# Shaping an antibody interface on a FeoC domain protein

The antibody in this example covered a largely helical surface on an HTH-type FeoC domain-containing transcriptional regulator from Prosthecochloris. The surface combined exposed hydrophobic side chains with acidic and basic ones.

Target sequence: MSLVDLKDYLQKRKRVSIGDLSIHFRTSSTALEPMLEHWVRKGSVQKVAHEGCCQGTHVGCSCGGNHQEWYEWTGG

Starting antibody Fv: VH: EVQLVESGGGLVQPGGSLRLSCAASGFTIRSFETTWVRQAPGKGLEWVSYIYSGKGHTYYADSVKGRFTISRDNSKNTLYLQMNSLRAEDTAVYYCARLPILGTEYDEEVWGQGTLVTVSS VL: DIQMTQSPSSLSASVGDRVTITCQASQDIENELNWYQQKPGKAPKLLIYDADNLATGVPSRFSGSGSGTDFTFTISSLQPEDIATYYCQQDLYLPYTFGQGTKVEIK

The predicted pose of the binder on its target:
Amino acid sequence: MSLVDLKDYLQKRKRVSIGDLSIHFRTSSTALEPMLEHWVRKGSVQKVAHEGCCQGTHVGCSCGGNHQEWYEWTGG
Amino acid sequence: EVQLVESGGGLVQPGGSLRLSCAASGFTIRSFETTWVRQAPGKGLEWVSYIYSGKGHTYYADSVKGRFTISRDNSKNTLYLQMNSLRAEDTAVYYCARLPILGTEYDEEVWGQGTLVTVSS
Amino acid sequence: DIQMTQSPSSLSASVGDRVTITCQASQDIENELNWYQQKPGKAPKLLIYDADNLATGVPSRFSGSGSGTDFTFTISSLQPEDIATYYCQQDLYLPYTFGQGTKVEIK
């Protein structure tokens, strides 16, 4: 999968967890991190704090896990 | 003041090794993507190597892959380029650069002034 | 690797002239194309990022346009201090690649 594939998917989904990205692209979180950092540096994506996941006290939500990292499309 | 200062260039024989340093001041090197770019005398720019922020995943141009290693020492706030098995075609001015984070206060791309590496017998 | 081809390789123009440099990518790079200025003996300086965004502190006479494979860099009114070599560079696909450069001189 390419940087363009990742950008297009984030643009479509608007907000997505790194765990969901890993499943969708069949790519490890470790391999995805540099690609996500690229789009963060370009201003197209931002890393979102875990507050949204834990604020609702949703059953099964984990605020301490790496799968809790979320990314949001901010490009126009 | 944000600065990058390269050092470690010099004259080296073919097959030799050299380590370049890029000392950063005014910012934390781990927080930015940084790169080495070289320019042979009278020639254009060539990207050499790239290290991501944070965990420091690395990439290399095919021309240097397996011979050069980019790294950083966060405690010294310094980027390195270890160059092994040097060839005449590696003769160049080597620049380090800090890539901007667009859309933030860190939107400036910062370059050092370069260090000359000469590979000749 | 993505090949970046600039035209022309060099040019001479008079002060006040409009100068145009083109850059063609060997495949679609969307808008991920940057323009650099390099004066003799100095490090490159970023002028335009992502095809058409002016970097901080860069004079408004510099501009860029294009997307996909065809990009254009323009100096609306050439000044004596604009004597330099200009490079396009793509940063969508590793390895990042530069064009061969366009040397701009005053005649």

All structures and binding effects described here were computed, and none was measured. Residues are numbered sequentially along each chain, not by an antibody numbering scheme.

At the start, the heavy chain lay over target Glu33, Pro34 and Arg41, and the light chain over target Val4, Lys7, His38 and Trp39. Both reached target Lys42. Each step was made on the working design, the best so far, and was compared with it.

## The heavy-chain loops and the Lys42 region

In the first step, heavy H57N was predicted to diminish binding. His57, in CDR-H2, had rested against target Pro34. The variant could not be placed reliably on the target, so the role of the smaller asparagine remained unclear, and histidine stayed.

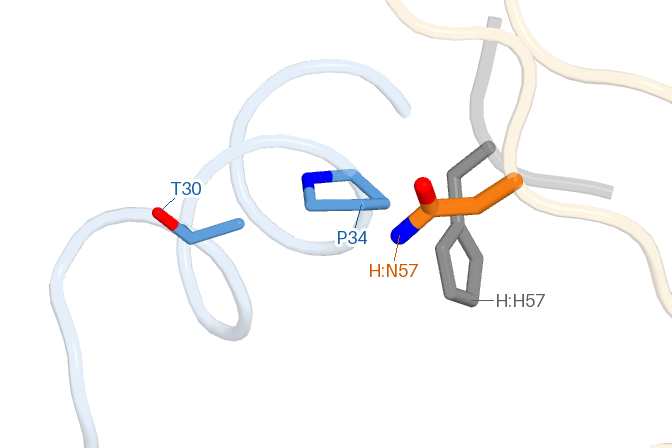
Heavy H57N near target Thr30 and Pro34, with the old side chain gray, the new one orange and target residues blue, as in the other close-ups. Dashes in these pictures mark polar contacts in a single prediction; a bond that most other predictions lack is treated as absent in the text.

Heavy P100Y was inferior by the score and was dropped. Pro100, in CDR-H3, had only grazed target Arg41, yet the tyrosine variant had no dependable binding geometry. Proline restricts the backbone, so its value may have lain in shaping the loop.

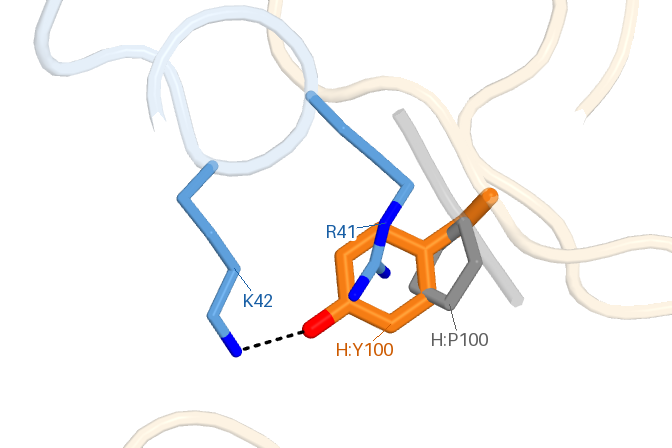
Heavy P100Y beside target Arg41 and Lys42.

With heavy L99I + light D50M, predicted binding was reduced. Heavy Leu99 had leaned on target Arg41, and light Asp50 had formed a salt bridge with target Lys42. Isoleucine branches nearer the backbone and methionine carries no charge, so either could have mattered. The modelled complex was too uncertain to interpret, and neither substitution was kept.

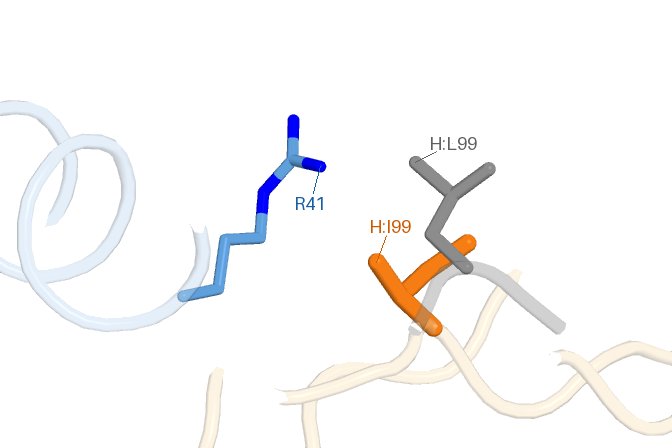
Heavy L99I next to target Arg41.

Heavy I101W + light E32Y was predicted to boost binding, and the pair entered the working design. Heavy Ile101 had just brushed target Val40 and Arg41, whereas tryptophan lay against both and against Glu37. Light Tyr32, in CDR-L1, gave up the glutamate's salt bridges to target Lys7 and Lys42 but nestled against those lysines and Trp39.

Nearby, heavy Ser53 gained a backbone hydrogen bond to target Glu37, while heavy Glu33 came close to that like charge and lost its packing against target Arg41. Broad rings can cover the hydrocarbon stems of charged side chains, which may explain the gain, but neither substitution was tested alone.

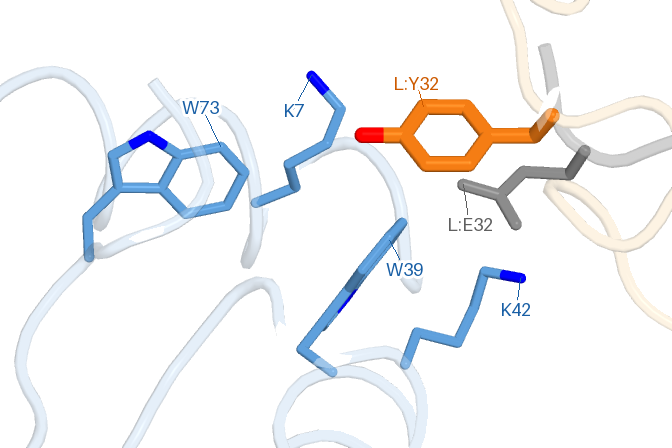
Light E32Y among target Lys7, Trp39, Lys42 and Trp73.

## Rings and loop shape across the binding site

Heavy Y52F + light Y93R was predicted to be damaging and was discarded. Heavy Tyr52 had touched target Pro34 and Glu37, but phenylalanine kept only Pro34. Heavy Ser53 also lost its backbone hydrogen bond to Glu37, although heavy Glu33 regained its packing against target Arg41. Light Arg93 met target Val4 as tyrosine had. The missing hydroxyl is a plausible cause, though the arginine may have contributed.

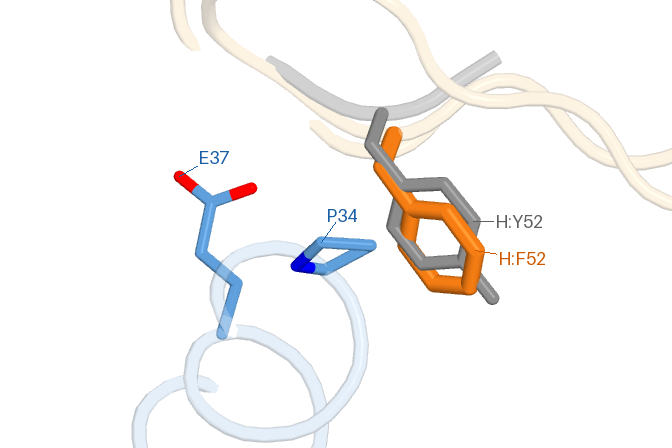
Heavy Y52F beside target Pro34 and Glu37.

Light Y32L was predicted to diminish binding sharply, so tyrosine was retained. Its ring had spanned target Lys7, Trp39 and Lys42, and with leucine no trustworthy arrangement emerged. Leucine offers neither an aromatic face nor the original glutamate's charge, which suggests that hydrophobicity alone was insufficient between the lysines.

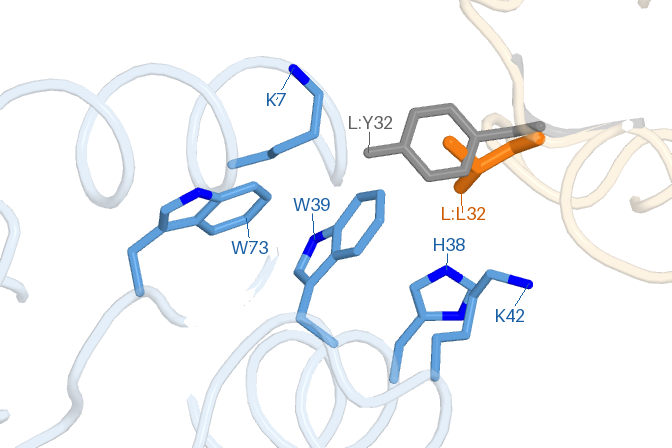
Light Y32L overlaid on the working design's pose, with target Lys7, His38, Trp39, Lys42 and Trp73.

Predicted binding fell with heavy P100G, which was rejected. Glycine skimmed target Arg41 just as proline had, so the contacts did not explain the loss. Since both a larger and a smaller residue had fared worse, proline probably helped hold CDR-H3 in shape.

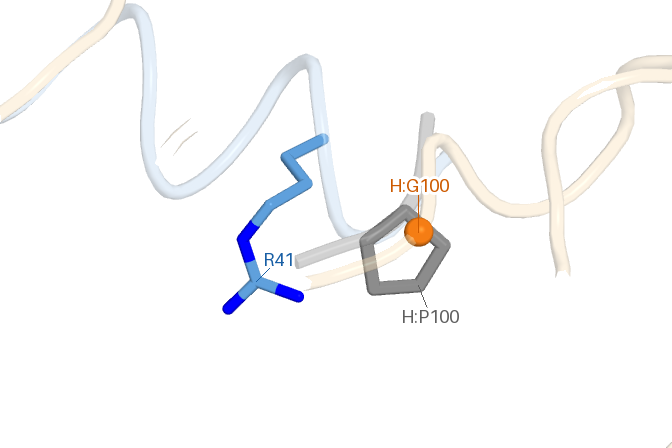
Heavy P100G near target Arg41.

## CDR-L3 and the neighboring acidic residues

Light Y96F was superior by the score and was carried forward. Tyr96 had touched target His38 and formed a hydrogen bond with it. Phenylalanine lost that bond but stayed against His38 and also met target Leu3, while heavy Glu33 settled back against target Arg41. A nonpolar ring apparently suited this spot, perhaps because the hydrogen bond had not repaid the cost of taking a hydroxyl out of water.

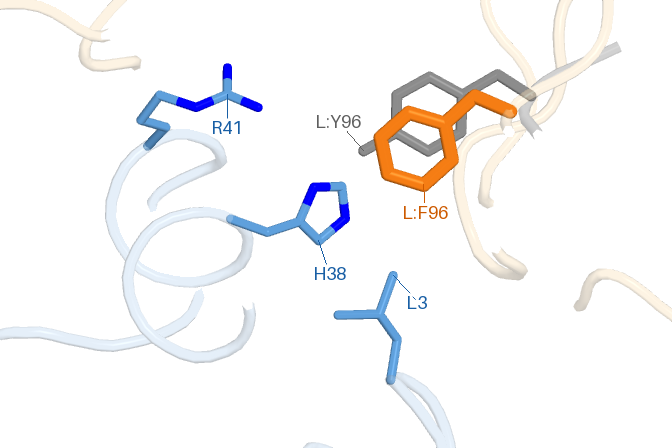
Light Y96F with target Leu3, His38 and Arg41.

Heavy E33D + light L92I left predicted binding essentially unchanged and was not adopted. Heavy Asp33 preserved the salt bridge to target Arg41 and now touched the like-charged target Glu37. Light Ile92 covered target Val4 and Trp39 as leucine had. Packing was lost between light Asp91 and target His38, and between light Leu94 and target Leu3, with no evident net cost.

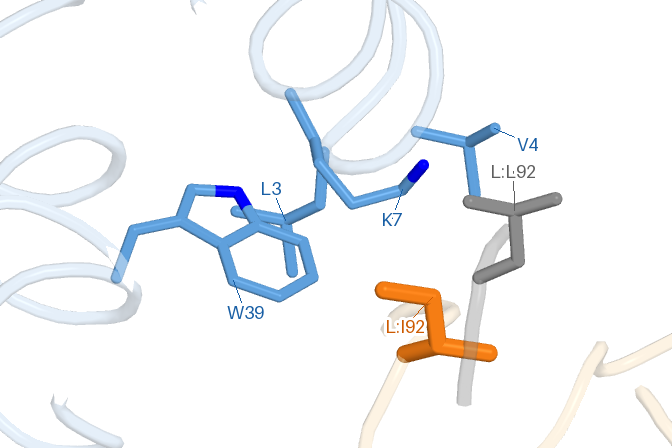
Light L92I among target Leu3, Val4, Lys7 and Trp39.

Light Y93D was predicted to be tolerated, but without a gain it was set aside. Aspartate touched target Val4 as tyrosine and arginine had, suggesting that this contact did not need a ring.

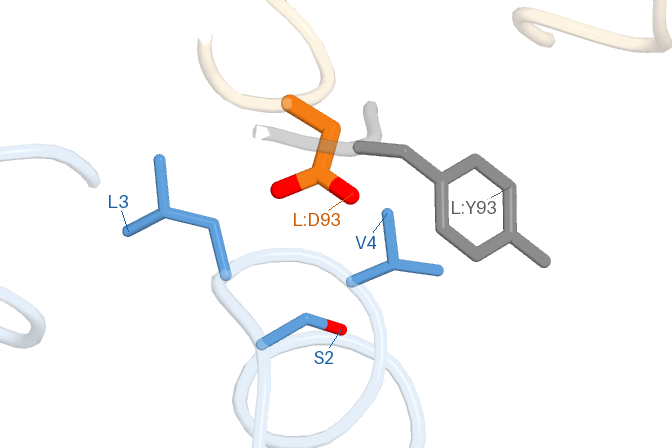
Light Y93D near target Ser2, Leu3 and Val4.

## CDR-H1 and the light-chain contacts with His38

Heavy S31N made no appreciable difference to predicted binding, and serine stayed. Neither small polar residue held a lasting contact with the target.

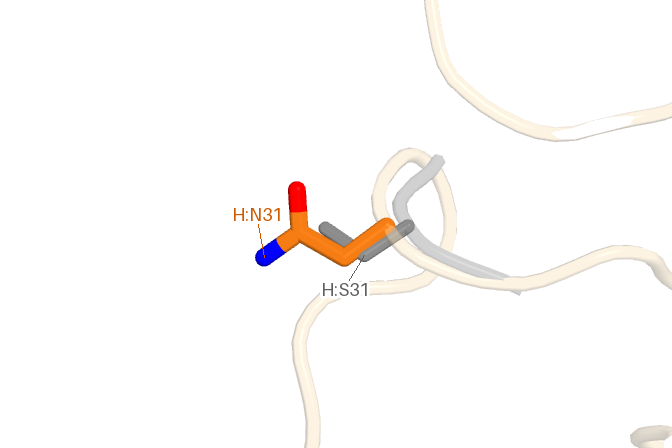
Heavy S31N, with no target residue close enough to draw.

Heavy E33F was about equal by the score and was not kept. Phenylalanine lay against target Glu37 and Arg41, removing both the salt bridge to Arg41 and the like-charge approach to Glu37. Heavy Trp101 lost contact with target Glu37, and light Tyr32 with target Lys42. Gains and losses may have cancelled, as neither a shorter acid nor a ring had shifted the outcome.

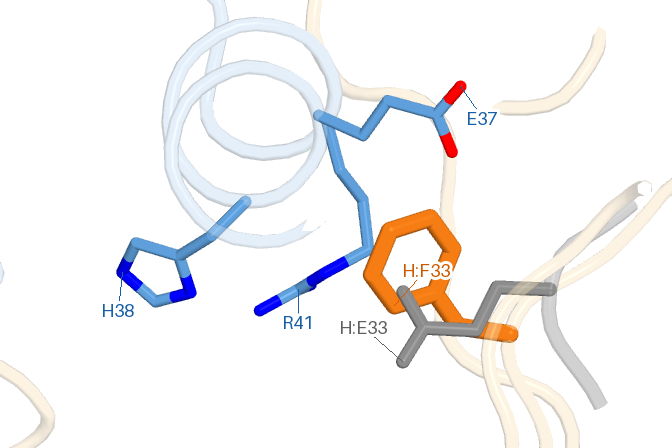
Heavy E33F beside target Glu37, His38 and Arg41.

Light N34W + D91T was predicted to be severely damaging and was abandoned. Light Asn34 had lain at the fringe of target Lys42. Light Asp91 had formed a salt bridge with that lysine and a backbone hydrogen bond with target His38, nestling against both. The variant yielded no credible complex. Crowding by tryptophan, loss of the charge, or both could have been responsible.

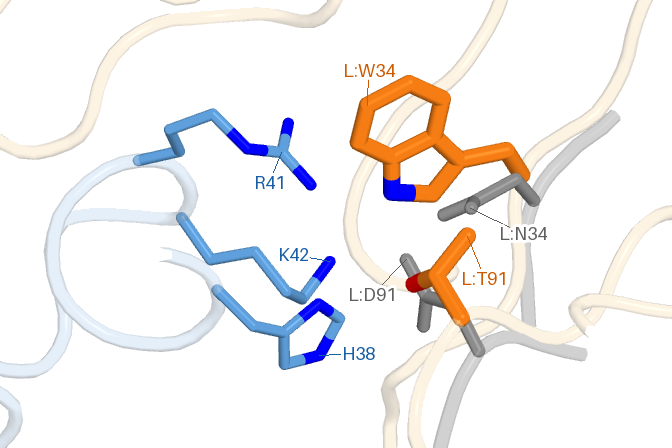
Light N34W + D91T overlaid on the working design's pose, with target His38, Arg41 and Lys42.

## The Leu3 patch and CDR-H2

Predicted binding was improved by light L94Y, which joined the working design. Leucine and tyrosine both rested on target Leu3. The broader ring may have covered it better, but no new contact partner accounted for the gain.

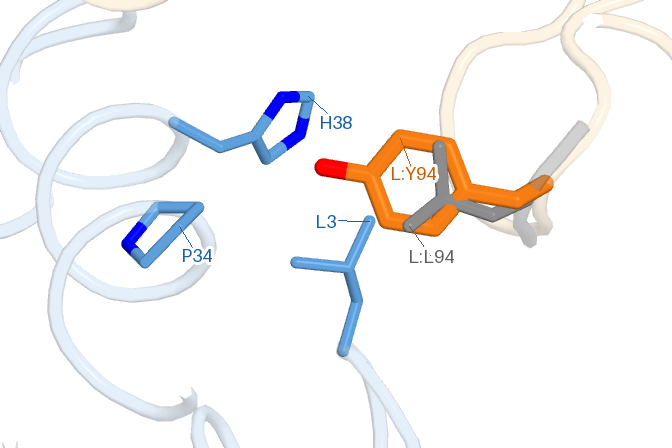
Light L94Y near target Leu3, Pro34 and His38.

Heavy G54K was predicted to be neutral, so glycine remained. Like glycine, the lysine found no stable partner on the target, and its added charge brought no apparent benefit.

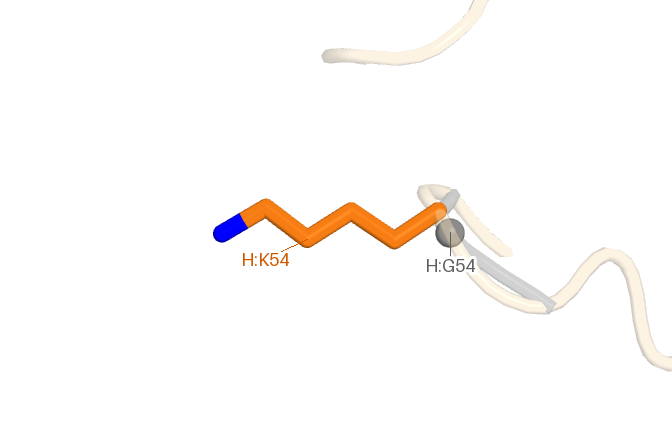
Heavy G54K, with no target residue within drawing range.

Heavy H57N, tried again, left predicted binding about the same and was not adopted. By now His57 touched target Thr30 and Pro34 and formed a hydrogen bond with target Glu33. Asparagine kept the Pro34 contact and bonded instead to the Thr30 backbone. The substitution had been unfavorable in the starting design, so the remodelled interface may have depended less on this position.

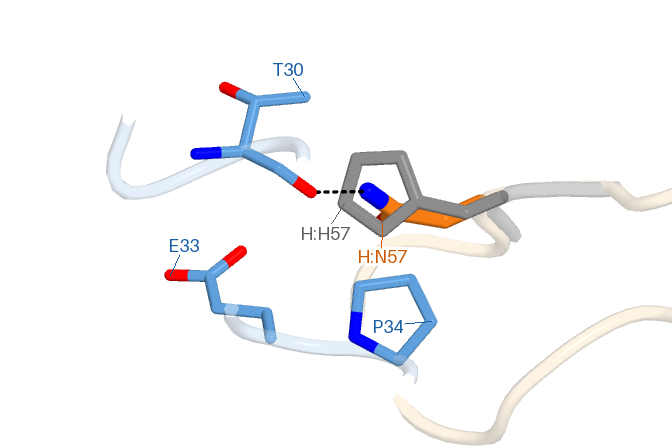
Heavy H57N with target Thr30, Glu33 and Pro34.

## The assembled interface

The best design carried heavy I101W and light E32Y + L94Y + Y96F. It was far superior to the start by the score, although its predicted interface was only moderately confident.

Final antibody Fv: VH: EVQLVESGGGLVQPGGSLRLSCAASGFTIRSFETTWVRQAPGKGLEWVSYIYSGKGHTYYADSVKGRFTISRDNSKNTLYLQMNSLRAEDTAVYYCARLPWLGTEYDEEVWGQGTLVTVSS VL: DIQMTQSPSSLSASVGDRVTITCQASQDIENYLNWYQQKPGKAPKLLIYDADNLATGVPSRFSGSGSGTDFTFTISSLQPEDIATYYCQQDLYYPFTFGQGTKVEIK

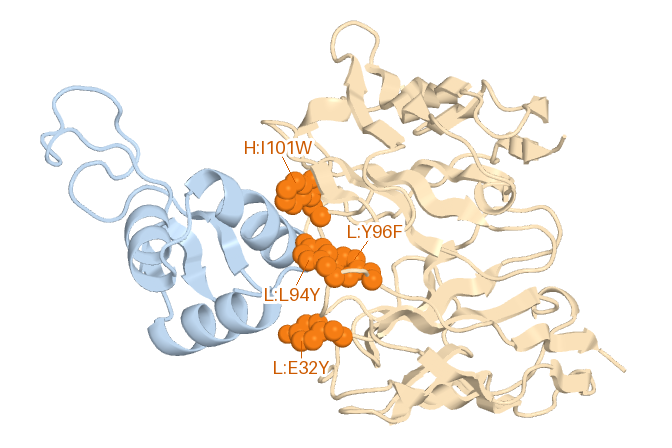
The final complex, with the target pale blue, the antibody pale orange and side chains that differ from the start shown as orange spheres.

On this target, the predictions favored aromatic side chains in several places. These were tyrosine at light 32 against target Lys7, Trp39 and Lys42, and tyrosine at light 94 and phenylalanine at light 96 around target Leu3. Tryptophan at heavy 101 covered target Glu37, Val40 and Arg41, though its benefit was seen only together with light Tyr32.

They also favored keeping heavy Pro100 and, on the evidence of paired substitutions only, light Asp50 and Asp91 at target Lys42, heavy Leu99 at target Arg41 and heavy Tyr52 at target Pro34 and Glu37. Heavy 31, 33 and 54 and light 92 and 93 accepted other residues without predicted gain, as heavy 57 eventually did. The changes to avoid, by these predictions, were leucine at light 32, tyrosine or glycine at heavy 100, and added bulk combined with lost negative charge beside target Lys42.